Researcher: A leucine on one of the target's strands lies against tryptophan, phenylalanine and valine from the nanobody's CDR2. The target is a bacterial DUF1329 domain-containing protein, and its sequence is: MTRLPVVAFALLTAAAVEPQVLTELPRAANGRPDLSGVWQTLNTAHWNLEPHVSDYPVLLELGAQFAVPPGPGVVVGGEIPYLPEARAERDRRFENRLADDPEGKCYMGGVPRSTYMPYPFQILQNERDIVIYYQFATAFRRIFVDGKEEAPLDSWMGWSNGRWDGDTFVVEVTGLNGLTWLDRAGNYASGNARITERYTPLGPNHLQYEATIEDPTVFSRPWTIRMPLYRIVDEDFRVLEFKCEPYAEEKIYGHLRKPGTEPPAGASSR

The starting nanobody, numbered sequentially rather than by an antibody scheme, is: QVQLQESGGGLVQAGGSLRLSCAASGSITSDDIVGWYRQAPGKQREFVAISWDTFIVSAGSVKGRFTISRDNAKNTVYLQMNSLEPEDTAVYYCNVNTRKGDYWGQGTQVTVSA

Predicted starting complex, target first:
Amino acid sequence: MTRLPVVAFALLTAAAVEPQVLTELPRAANGRPDLSGVWQTLNTAHWNLEPHVSDYPVLLELGAQFAVPPGPGVVVGGEIPYLPEARAERDRRFENRLADDPEGKCYMGGVPRSTYMPYPFQILQNERDIVIYYQFATAFRRIFVDGKEEAPLDSWMGWSNGRWDGDTFVVEVTGLNGLTWLDRAGNYASGNARITERYTPLGPNHLQYEATIEDPTVFSRPWTIRMPLYRIVDEDFRVLEFKCEPYAEEKIYGHLRKPGTEPPAGASSR
Amino acid sequence: QVQLQESGGGLVQAGGSLRLSCAASGSITSDDIVGWYRQAPGKQREFVAISWDTFIVSAGSVKGRFTISRDNAKNTVYLQMNSLEPEDTAVYYCNVNTRKGDYWGQGTQVTVSA
């Protein structure tokens, strides 16, 4: 019986992926970092920007759905520096969050909230300007690079003037209408807020995101949130349409309550 | 200041095609964001597609069936709608976002019969 020689197949297809050579940042034709792509956060910031523990869903019948996961928070220094009256207003918003959070009413998330909603967003970058398209509420922002104009009107998404600071893209945001919340815990700023965003590449697939919020009518000092943004590298992935139903939790799942069990009266019945 | 007028809507059988047009009264450049949105009865307005410069973003429910395009020389935005389904029945709105403002058309009805 003839024995077939075993050919050792030591071929390593290292050429299939060369991610380590991607230590260089992707560059646009103008020499700036190319931030284009689909990005997301991976954290609990949309629940609460501050450190927080696990909690029940607002509607107990939902079990695990919309239950609050624990998180370390994203506020630099850990605490939002509210003025005393503004802190009381944050607490009132939290108490009434089922009825009052604009997210539950399908309004746009505003800035910075839209960035850390649990939905991806797409950065579109041409030779001069940047557009961000958010899956949440199908909102977009136009960012005028080297823009000098002030907001003509107040709006949910505000007015964005951007600039490059080396490889960091910096956005000054004003003209917010003051109606958005910063998270589901009732954290907020007013229409007087000035927000500075910083997008700093950490590599081809990661950005450091910072937003510094200034609002002397609400906070005793400026404060910063910081988090990574992650590129979705799947070439077939794209931002989906967003379909929102106001008070969807009650409409979709209210019929699953035990017979004869009524929901708690408003948010105050926690 | 930009006025938008949609046309090309109507009644079509499932599987059919329509081409919507949106004529703008002012200049449209590659710097402007152009888009199509739709609103079915009793529902919120929803995103269909946008175009900015060389970029196109389309809703998942219409990808492969609907194509946004523009002819900036004619100040016109298009939506080519193929393989229409009854669920595509809605009023379709044109949108143009410029450096000076955000402009909407009055809408055109598209009805897809089974």

Modeller: That leucine is target L124. All structures and binding outcomes here are computed, and none has been measured. Each mutant is compared with the parent, meaning the best design so far.

Researcher: What does S58Y do in CDR2, where the serine only grazes target V239?

Modeller: Predicted affinity is about the same. The tyrosine finds no lasting contact, so its ring probably adds little, although binder K100 gains a salt bridge to target E149. The parent keeps serine.

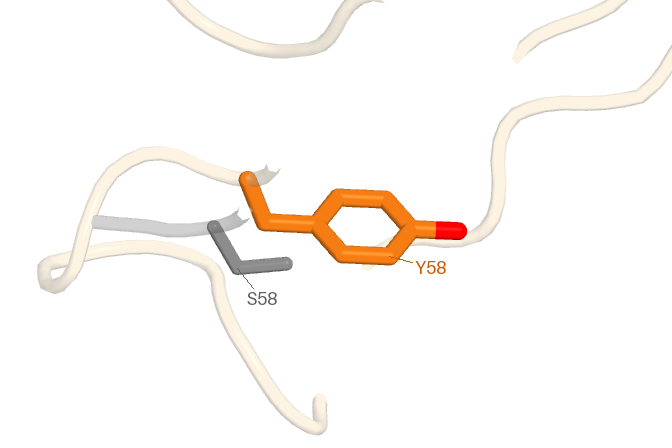
S58Y has no target residue near enough to draw; close-ups show the old side chain in gray, the new in orange and target residues in blue. Each close-up shows one of several predicted models, with close polar atoms joined by dashes; only those that persist from model to model count as bonds in the text.

Researcher: In CDR3, R99 forms a salt bridge with target D129 and rests against target F144. What about R99S?

Modeller: The mutant comes out level in the prediction and is not kept. Serine still touches F144, but the salt bridge goes, as does one between binder D31 and target R142. D31 also stops sitting near the like-charged D129, which may offset those losses.

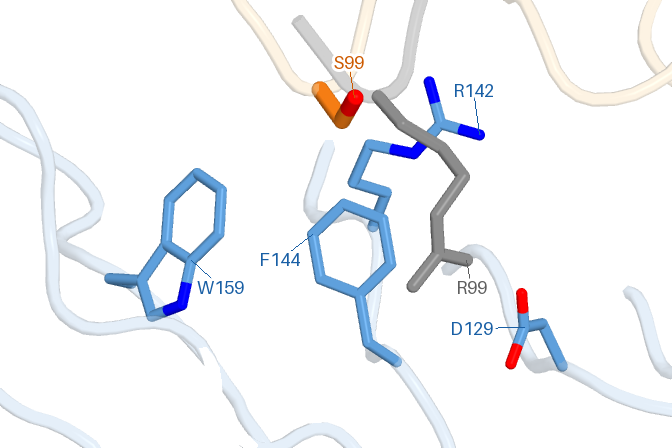
R99S is shown with target D129, R142, F144 and W159.

Researcher: D53 in CDR2 lies against target N126 and hydrogen-bonds to it. How does D53F fare?

Modeller: It is predicted to bind more weakly, so aspartate stays. Phenylalanine touches N126 but cannot make the hydrogen bond. The nanobody also shifts, losing contacts that include the salt bridge from its framework E46 to target K243. The ring may be too bulky beside this polar loop.

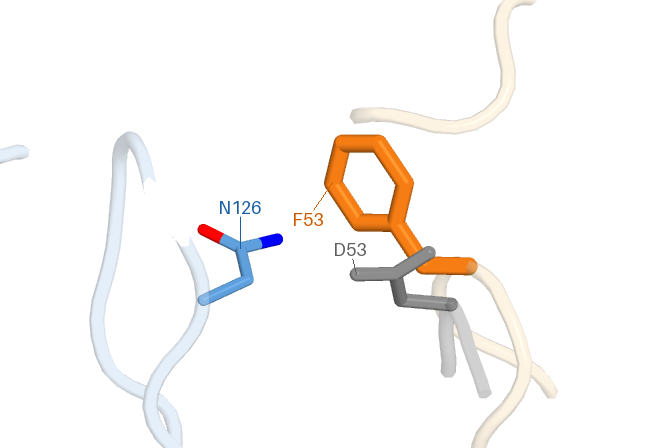
D53F is shown with target N126.

Researcher: V57, also in CDR2, nestles against target L124 and Y133. What happens with V57T?

Modeller: Predicted affinity hardly moves, and the parent stands. Threonine, similar in shape but polar, touches target F140 instead. The nanobody settles differently and loses the E46 salt bridge, and the contacts do not explain why that costs so little.

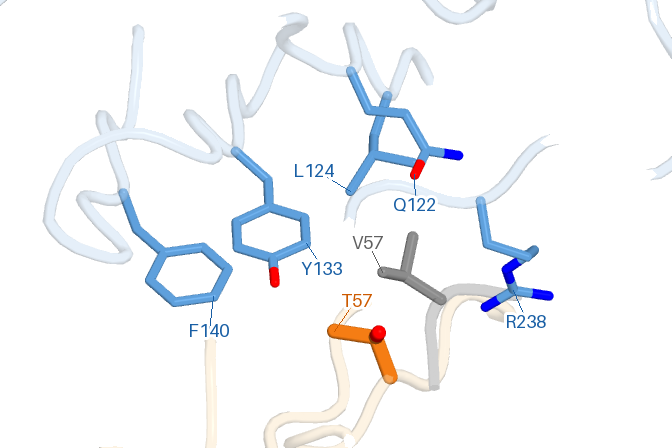
V57T is shown with target Q122, L124, Y133, F140 and R238.

Researcher: W52 in CDR2 spreads across target L124, Q125, N126, D129, I130 and V131. What does W52N give?

Modeller: The modelled interface deteriorates sharply, so tryptophan stays. Asparagine only brushes N126 and D129, and binder I33 loses its packing against V131. Binder D53 gains a salt bridge to target R128, and binder T54 a hydrogen bond to N126, but these apparently cannot replace the broad surface of the indole ring.

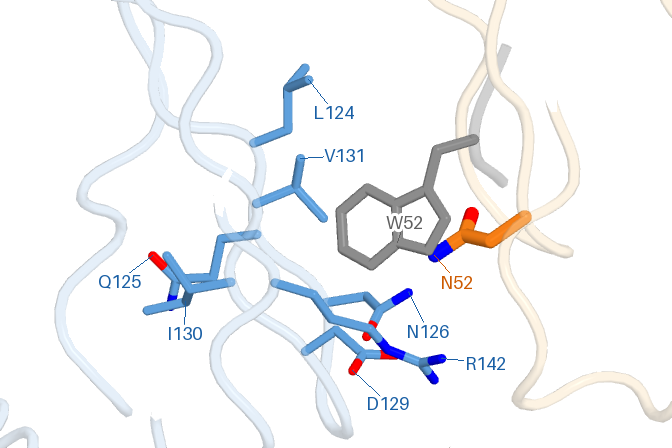
W52N is shown with target L124, Q125, N126, D129, I130, V131 and R142.

Researcher: Nearby in CDR2, F55 sits against target L124 and Q125. And F55Y?

Modeller: That comes out ahead in the prediction and becomes the parent. Tyrosine preserves the ring's packing and adds a hydrogen bond to the backbone of Q125. The likely benefit is a polar bond gained without giving up any hydrophobic contact.

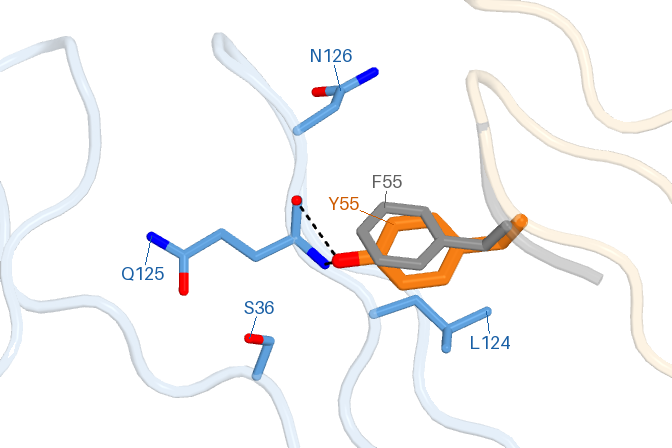
F55Y is shown with target S36, L124, Q125 and N126.

Researcher: In this parent, V57 packs only against target Y133. What does V57I do?

Modeller: Predicted affinity rises, and the mutation is carried forward with F55Y. Isoleucine reaches target L124 as well as Y133. Its extra carbon probably fills space between those hydrophobic side chains.

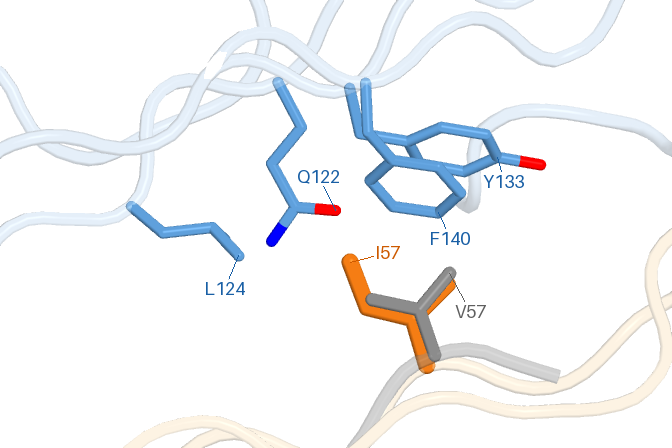
V57I is shown with target Q122, L124, Y133 and F140.

Researcher: T98 in CDR3 makes only glancing contact with target F144. How about T98N?

Modeller: The prediction is essentially unchanged, so threonine remains. Asparagine is just as distant from F144, which suggests that neither side chain contributes much. Binder D31 picks up a hydrogen bond to target N126, with no evident benefit.

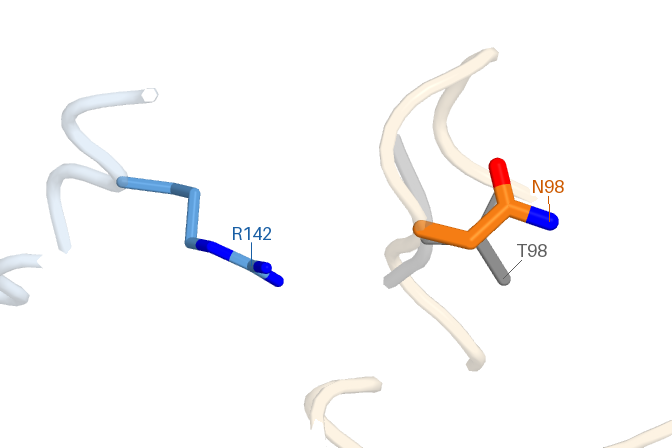
T98N is shown with target R142.

Researcher: Y55 has its packing against target L124 and Q125, plus the bond to the Q125 backbone. What is the outcome of Y55L?

Modeller: It falls far behind in the prediction, and tyrosine is retained. Leucine holds on to L124 but loses both the packing and the hydrogen bond at Q125. Hydrophobicity alone seems insufficient here: phenylalanine and tyrosine both have a ring that reaches Q125.

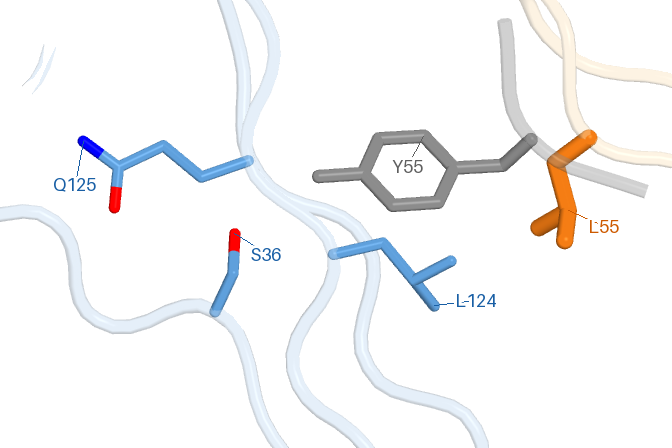
Y55L is shown with target S36, L124 and Q125.

Researcher: R99 now touches target R128 and F144 and pairs with D129, while lying near the positive charges of R128 and R142. What about R99F?

Modeller: This mutant is predicted to bind much more weakly, so the parent is unchanged. Phenylalanine keeps only the F144 contact. Elsewhere, binder D31 loses its salt bridge to R142 and binder D53 its hydrogen bond to N126. Serine gives up the same salt bridges in the earlier parent at no apparent cost, so charge alone is an unlikely explanation. A rigid hydrophobic ring may disturb the polar contacts around it.

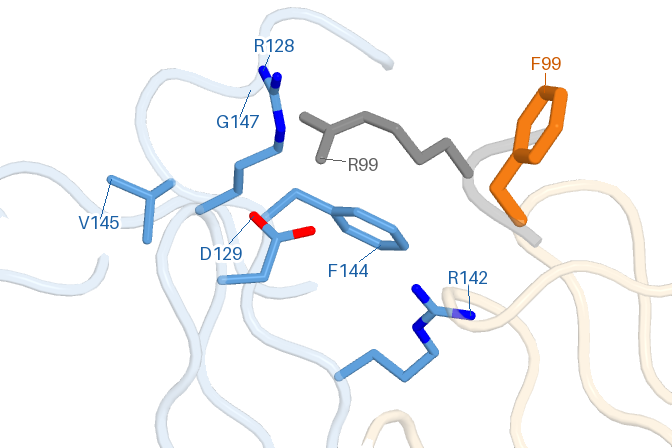
R99F is shown with target R128, D129, R142, F144, V145 and G147.

Researcher: D53 still touches and hydrogen-bonds to target N126. What follows from D53G?

Modeller: Predicted affinity holds roughly steady, and the mutation is not adopted. Glycine makes no consistent contact and binder Y55 loses its packing against Q125, but binder D31 gains a hydrogen bond to N126, perhaps compensating. Aspartate looks dispensable, which points to bulk as the trouble with phenylalanine.

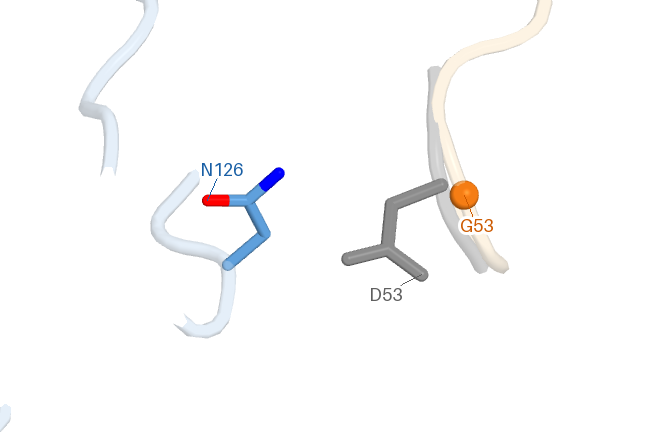
D53G is shown with target N126.

Researcher: I33 in CDR1 presses against target V131 and R142. How does I33L compare?

Modeller: The modelled interface improves, making this the new parent. Leucine actually touches both residues only lightly, so its own contacts do not account for the gain. Moving the branch away from the backbone may let CDR1 settle better. Binder D31 does gain the hydrogen bond to target N126, but that also appears with T98N and D53G without a net improvement.

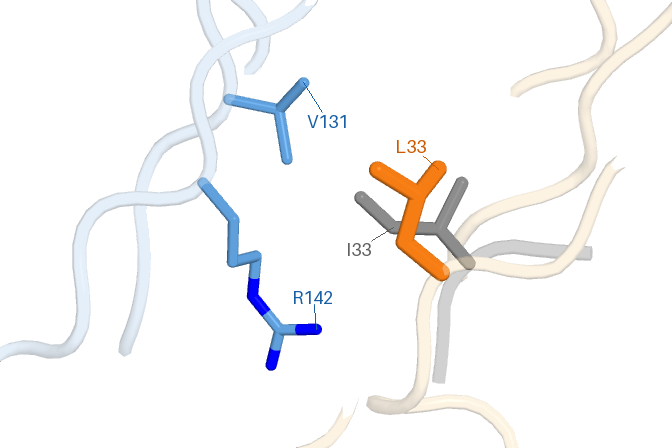
I33L is shown with target V131 and R142.

Researcher: I57 lies against target L124 and Y133. With L33 in place, what does the reversal I57V do?

Modeller: Predicted affinity falls, so isoleucine stays. Valine keeps Y133 and loses L124. This mirrors the forward mutation and supports the idea that reaching both residues is what helps.

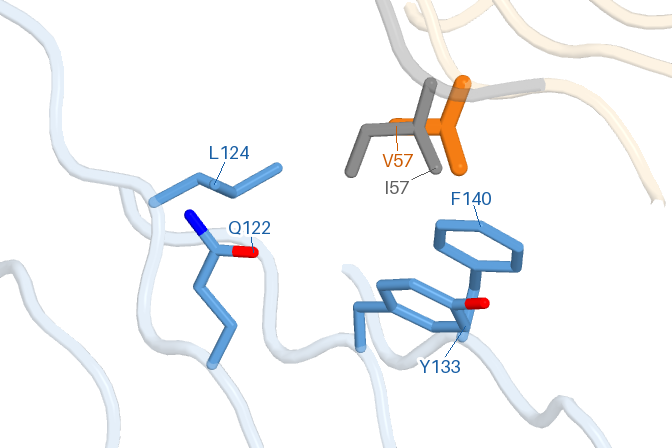
I57V is shown with target Q122, L124, Y133 and F140.

Researcher: In the current parent, R99 pairs with target D129, rests on F144 and hydrogen-bonds to the backbone of V145, still near the like-charged R128. And R99I?

Modeller: It comes out behind in the prediction, and arginine remains. Isoleucine retains the F144 packing but none of the polar bonds. Although the parents differ, the results at this position suggest that a small polar side chain is tolerated and a bulky hydrophobic one is not.

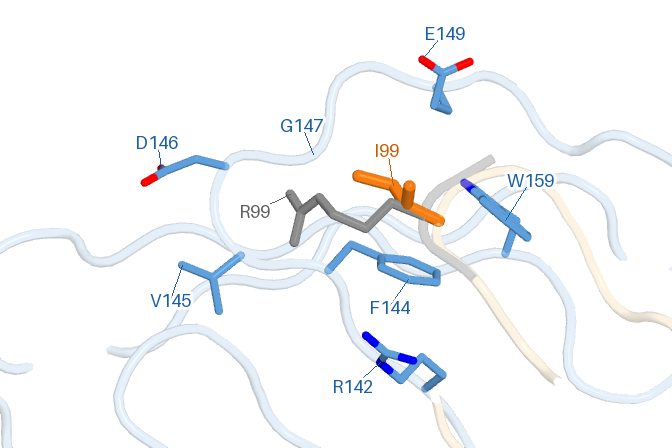
R99I is shown with target R142, F144, V145, D146, G147, E149 and W159.

Researcher: Which design is best overall?

Modeller: The one carrying I33L+F55Y+V57I. It comes out far ahead of the start in the prediction, and its interface is modelled with confidence. Its sequence is: QVQLQESGGGLVQAGGSLRLSCAASGSITSDDLVGWYRQAPGKQREFVAISWDTYIISAGSVKGRFTISRDNAKNTVYLQMNSLEPEDTAVYYCNVNTRKGDYWGQGTQVTVSA

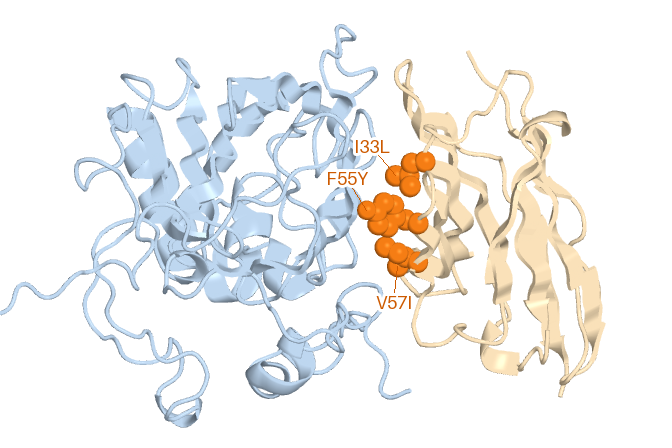
The final complex is shown with the target in pale blue, the binder in pale orange and the side chains that differ from the start as orange spheres.

Researcher: What does this target want from a binder?

Modeller: The predictions favor close packing by CDR2 around target L124. That means a broad tryptophan at binder position 52, a tyrosine at 55 that can bond to the target's Q125 backbone, and an isoleucine at 57 spanning target L124 and Y133. In CDR1 they prefer leucine to isoleucine at 33, for reasons that remain unclear.

Polar contacts surround that core. Binder R99 pairs with target D129, though serine does about as well in the starting design. The model also pairs binder D31, E46 and K100 with target R142, K243 and E149, respectively, but no mutant tests those positions directly.

The predictions argue against replacing the rings at binder positions 52 and 55 with smaller side chains, shortening the isoleucine at 57, or placing bulky hydrophobic residues at 53 or 99, where the nanobody meets the target's polar loops.